Biochemist: What surface does this nanobody cover on its target, a metal ABC transporter substrate-binding protein from Limnohabitans?

Target: MVPDKGNPHVHADPQRMLLVARALASRFAALAPLEKNRIEHNLKAFESTMTGKIQAWEQLARPLKGRTVITQHASFGYLWLWLGITPVADLEPKPGIPPTPAHLAKTLQLGQSKRPMAIVIAQHQDPKPAKWLSGQMSNSPALLILPATVTDVQADAWFRWFDLLISRLVQAAP

Starting nanobody, numbered sequentially: QVQLQESGGGLVQAGGSLRLSCAASGSIPDITRTGWYRQAPGKQREFVAISIGRRTAFAGSVKGRFTISRDNAKNTVYLQMNSLEPEDTAVYYCNVLIGMQYYWGQGTQVTVSA

Structural biologist: A mostly helical face, with nonpolar Leu60, Leu164 and Val170 near charged Lys53, Arg160 and Asp163. No binder here has been made or assayed; structures and binding effects are all predictions.

Biochemist: The binder's CDR3 Tyr102 hydrogen-bonds to the target's Lys53 and Asp163 and packs against Arg160 and Asp163. Would predicted binding suffer with Y102F?

Structural biologist: No, it holds steady. Phe102 only packs against Asp163, so the hydroxyl seems dispensable in this setting.

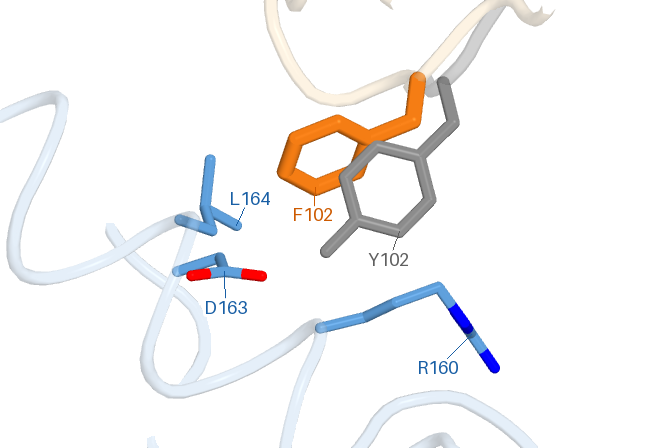
Y102F near Arg160 and Asp163, with the old side chain gray, the new orange and target residues blue. These views use one predicted model apiece and draw its polar contacts as dashes; a bond that most other predictions lack is treated as absent in the text.

Biochemist: CDR2's Phe58 makes a backbone hydrogen bond to the target's Gln59. True or false: F58G weakens predicted binding.

Structural biologist: False; it barely shifts. Glycine keeps that bond, which needs no side chain.

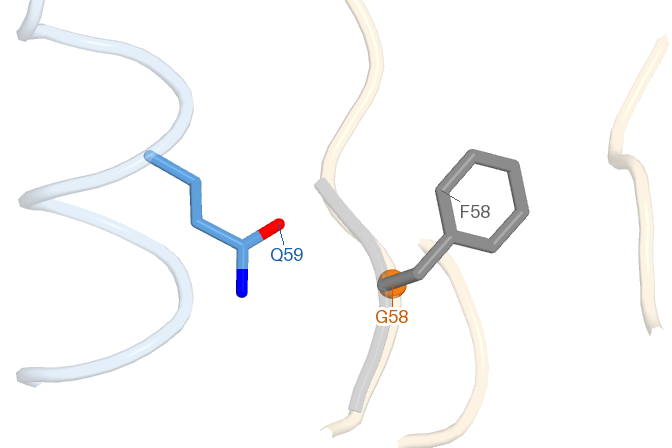
F58G beside Gln59.

Biochemist: Back to Tyr102, bonded to the target's Lys53 and Asp163. Does Y102W strengthen modelled binding?

Structural biologist: No, it gets far weaker. Tryptophan packs against Arg160 and Asp163 without either hydrogen bond. Phenylalanine lost those too, so bulk is the likelier problem.

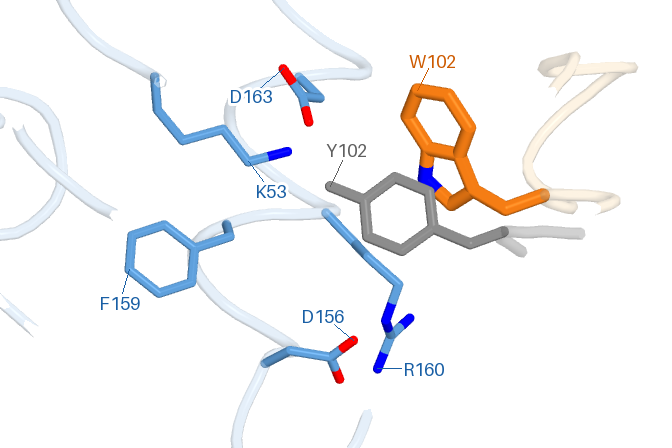
Y102W near Lys53, Arg160 and Asp163.

Biochemist: CDR3's Leu97 rests against the target's Asp163. With L97K, is the predicted complex more or less stable?

Structural biologist: Much less stable, and the binder cannot be placed reliably. Despite the nearby acid, burying a charge here may cost too much.

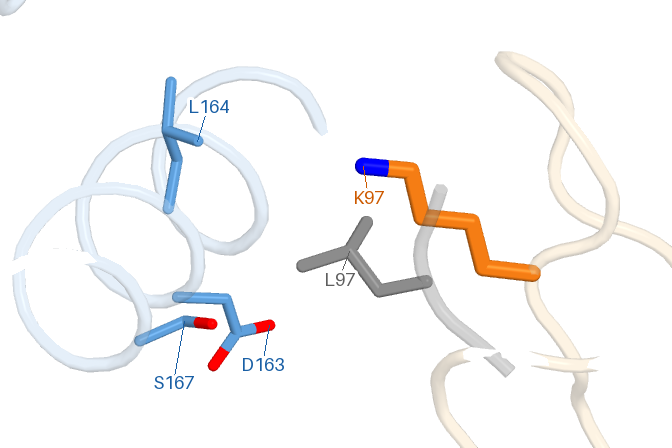
L97K near Asp163 and Leu164.

Biochemist: CDR1's Arg33 forms a salt bridge with the target's Asp163, close to positive Lys53. CDR2's Ala57 touches the target's Ala56, Gln59 and Leu60. Does R33F+A57R give stronger predicted binding than the working design?

Structural biologist: No, it weakens greatly. Phe33 touches Asp163 without a salt bridge, while Arg57 keeps alanine's contacts and bonds to Gln59's backbone. Several contacts elsewhere disappear, perhaps through crowding, but neither mutation can be singled out.

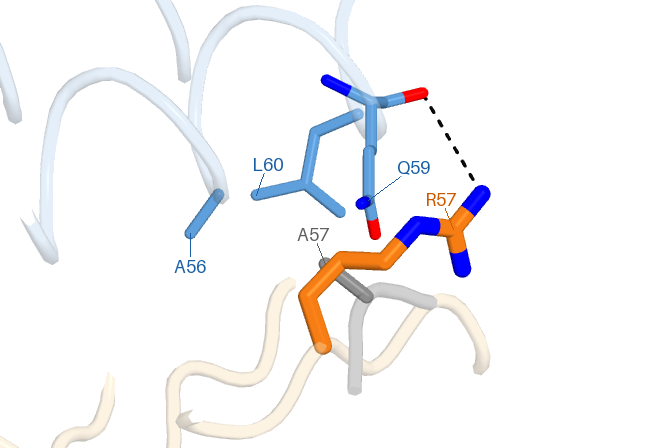
A57R beside Ala56, Gln59 and Leu60.

Biochemist: CDR1's Thr32 touches the target's Ser167, and its backbone bonds to Gln171. Would T32W hurt computed binding?

Structural biologist: No, it stays level. Tryptophan only grazes Gln171, while the framework's Tyr37 gains a hydrogen bond to the target's Lys53, possibly compensating.

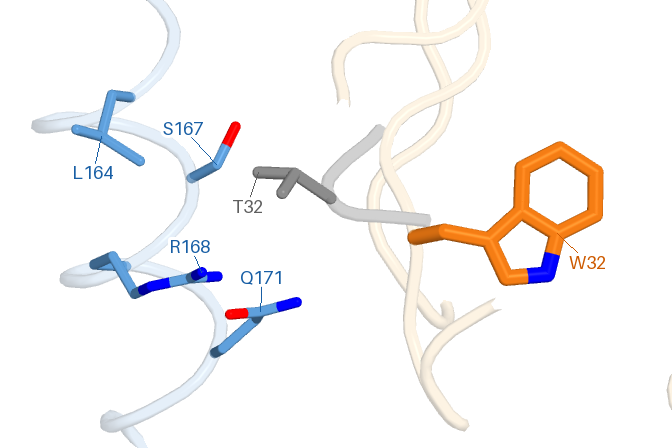
T32W near Ser167 and Gln171.

Biochemist: Take the same threonine, against Ser167 and Gln171. True or false: T32L makes a weaker binder in the predictions.

Structural biologist: False, it makes a stronger one and becomes the working design. Leu32 keeps the backbone bond and lies against the target's Leu164 and Arg168. Leucine plausibly reaches nonpolar surface that threonine misses and tryptophan fits poorly.

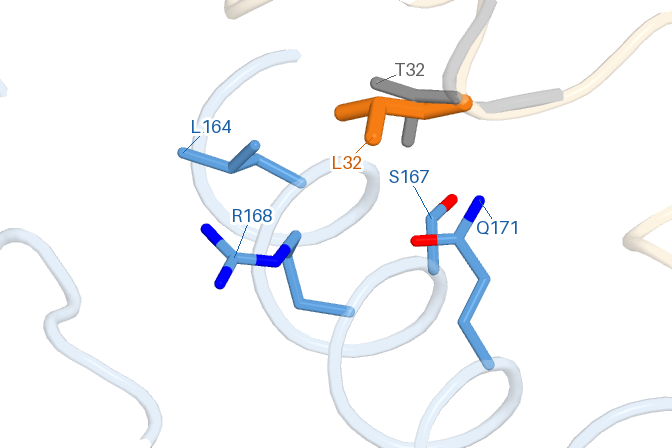
T32L among Leu164, Arg168 and Gln171.

Biochemist: The binder's Ala57 meets Ala56, Gln59 and Leu60, and its Leu97 meets Asp163. Does A57R+L97I strengthen predicted binding?

Structural biologist: No, it gets far weaker, with no dependable binding arrangement. Both mutants carrying Arg57 fare badly, suggesting limited room there, though each has a second mutation.

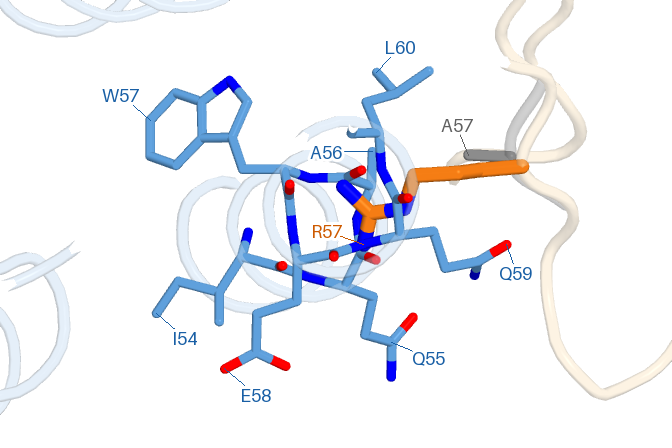
A57R laid onto the earlier design's pose, near Ala56, Gln59 and Leu60.

Biochemist: CDR1's Ile31 just brushes the target's Gln171. With I31L, is the modelled complex more or less stable?

Structural biologist: About equally stable. Leu31 has no lasting target contact, so this position seems peripheral.

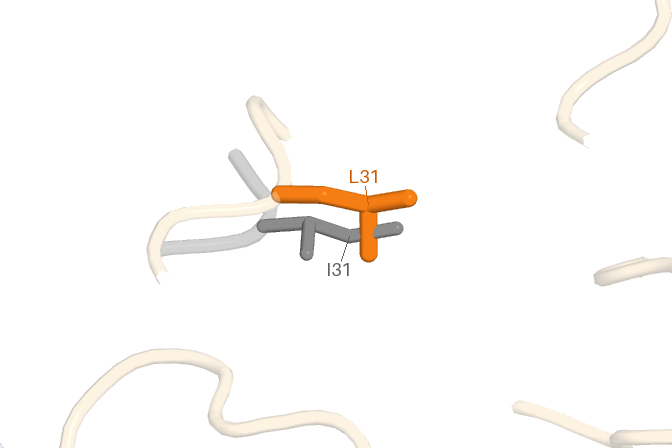
I31L, with no target residue close enough to draw.

Biochemist: The binder's Leu32 contacts Leu164, Arg168 and Gln171, and its Leu97 contacts Asp163. Does L32I+L97V bring stronger predicted binding than the working design?

Structural biologist: No, binding weakens. Ile32 touches only Ser167, and Val97 loses regular contact. Both branch next to the backbone and may lack leucine's reach; either could be responsible.

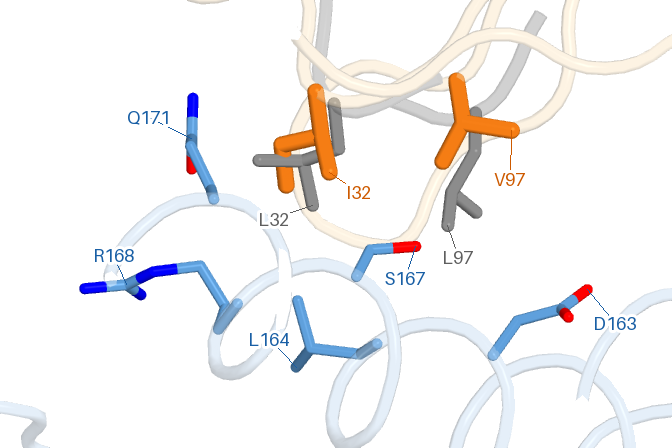
L32I+L97V near Asp163, Leu164 and Ser167.

Biochemist: CDR3's Met100 packs against the target's Arg160, Trp161 and Leu164, with a backbone bond to Arg160. Would computed binding suffer with M100Q?

Structural biologist: No, it holds. Glutamine retains the backbone bond and the Leu164 contact, which may be what matters.

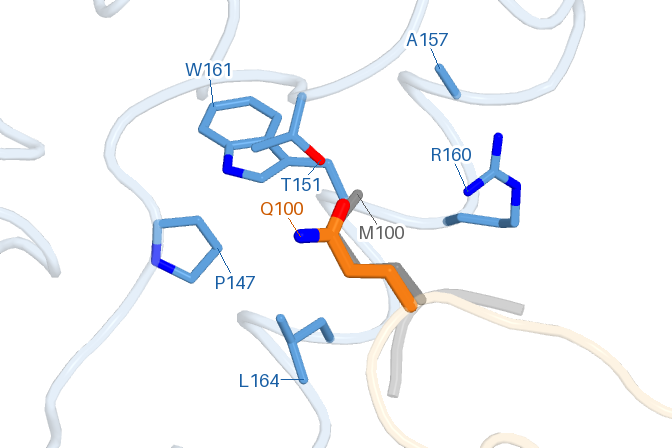
M100Q near Arg160, Trp161 and Leu164.

Biochemist: The binder's Arg33 pairs with Asp163 near Lys53, and CDR3's Gly99 skims Leu164. True or false: R33Q+G99S weakens predicted binding.

Structural biologist: False, it strengthens it, and both mutations join the working design. Gln33 hydrogen-bonds to the target's Asp163 and Ser167, while Ser99 still only skims Leu164. The binder's Tyr37 replaces Tyr102 in bonding to Lys53, and its Ile52 gains contact with Ile166. Relieving repulsion from Lys53 may outweigh losing the salt bridge, but serine's share cannot be separated.

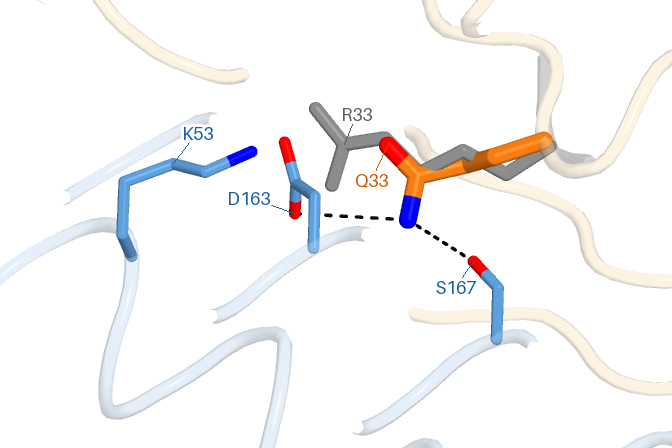
R33Q among Lys53, Asp163 and Ser167.

Biochemist: The binder's Tyr102 now bonds to Asp163 and Phe159's backbone, and packs against Asp156, Arg160 and Asp163. Does Y102F strengthen modelled binding here?

Structural biologist: No, it gets weaker. Phenylalanine loses both hydrogen bonds and the Asp156 contact. This mutation was neutral earlier, so the hydroxyl's value apparently depends on its surroundings.

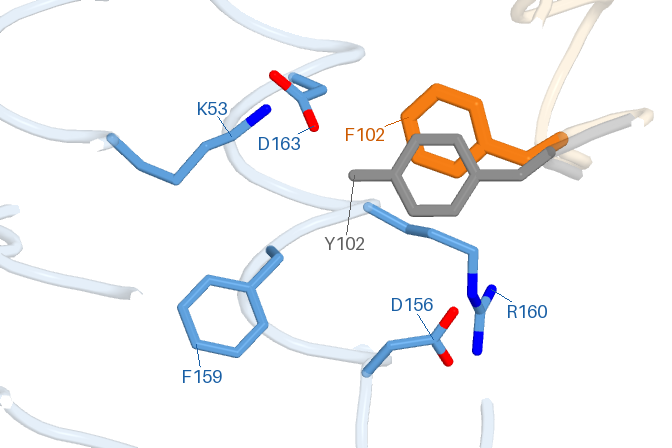
Y102F near Asp156, Phe159 and Asp163.

Biochemist: The binder's Gln33 bonds to Asp163 and Ser167. CDR2's Ile52 nestles among the target's Leu60, Ile166, Ser167, Val170 and Gln171. With Q33K+I52P, is the predicted complex more or less stable?

Structural biologist: Far less stable, with no trustworthy placement of the binder. Lysine might revive repulsion from Lys53, or proline might distort CDR2.

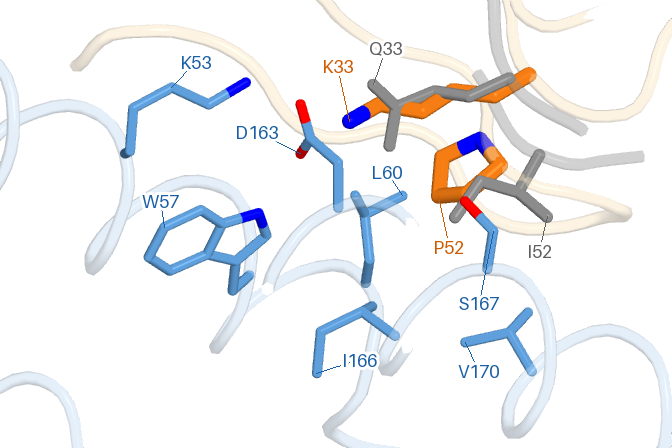
Q33K+I52P laid onto the earlier design's pose, near Lys53, Leu60 and Asp163.

Biochemist: Consider Ile52 alone, in that patch around Leu60 and Ile166. Does I52F give stronger computed binding than the working design?

Structural biologist: No, binding weakens. Phenylalanine keeps Ser167, Val170 and Gln171 but loses Leu60 and Ile166, and the binder's Leu32 loses its backbone bond. The ring probably cannot settle as deeply.

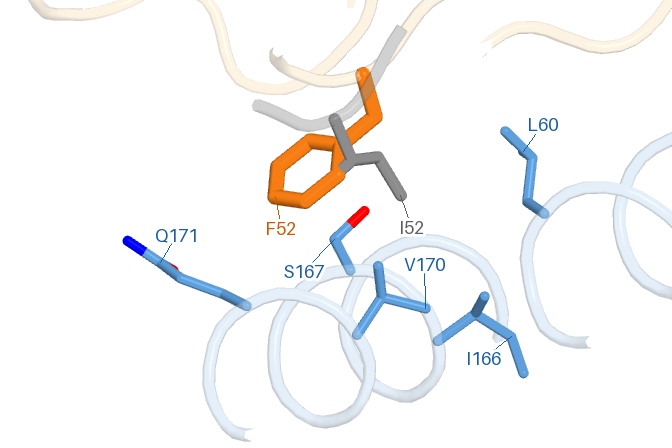
I52F near Leu60, Ile166 and Val170.

Biochemist: CDR2's Arg55 lies against the target's Pro63 and Val170 and bonds to Ala173's backbone. The binder's Leu97 touches Asp163 and Leu164. Would predicted binding suffer with R55K+L97H?

Structural biologist: Yes, it would. Lys55 touches only Val170, bonding to its backbone. His97 bonds to Arg160's backbone and keeps Leu164, but leaves Asp163. The binder's Ile52 also loses Ile166 and Val170. Lost packing may outweigh the new bonds, though either mutation could be the cause.

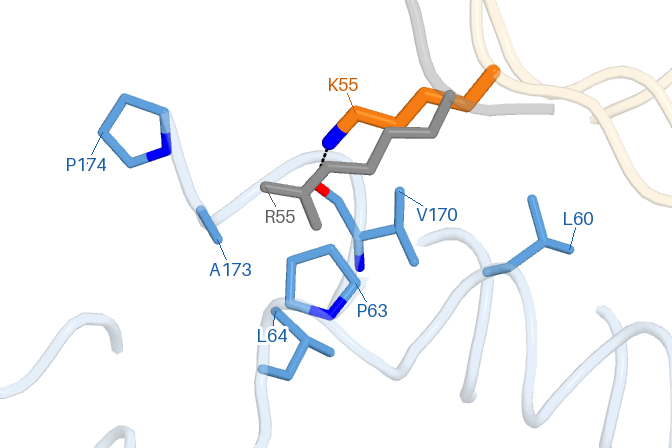
R55K near Pro63, Val170 and Ala173.

Biochemist: Which design comes out best overall?

Structural biologist: T32L+R33Q+G99S, predicted to bind far better than the start, with a confidently modelled interface.

Its sequence: QVQLQESGGGLVQAGGSLRLSCAASGSIPDILQTGWYRQAPGKQREFVAISIGRRTAFAGSVKGRFTISRDNAKNTVYLQMNSLEPEDTAVYYCNVLISMQYYWGQGTQVTVSA

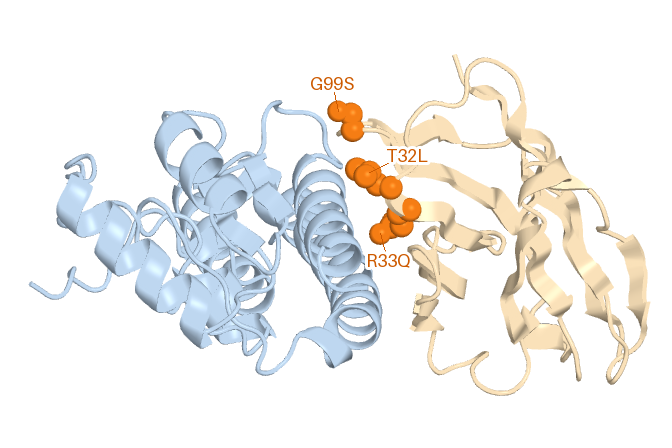
The final complex, target pale blue and binder pale orange, with changed side chains as orange spheres.

Biochemist: So what does this target want from a binder?

Structural biologist: The predictions favor an aliphatic Ile52 in the target's Leu60, Ile166 and Val170 patch, and a neutral hydrogen-bonding Gln33, alongside Ser99, facing Asp163 and Ser167. In that setting, Tyr102 earns its hydroxyl. Leucine suits binder position 32, although the final model shows only its backbone bond to Gln171, leaving the packing explanation uncertain.

They also favor keeping the binder's Leu97, small Ala57 and long Arg55, though evidence for the last two comes only from paired mutations. Positions 31, 58 and 100 tolerate the replacements tried, with 58 and 100 holding on through backbone bonds. Avoid lysine at 97, tryptophan at 102 and phenylalanine at 52, and be wary of positive charge near the target's Lys53.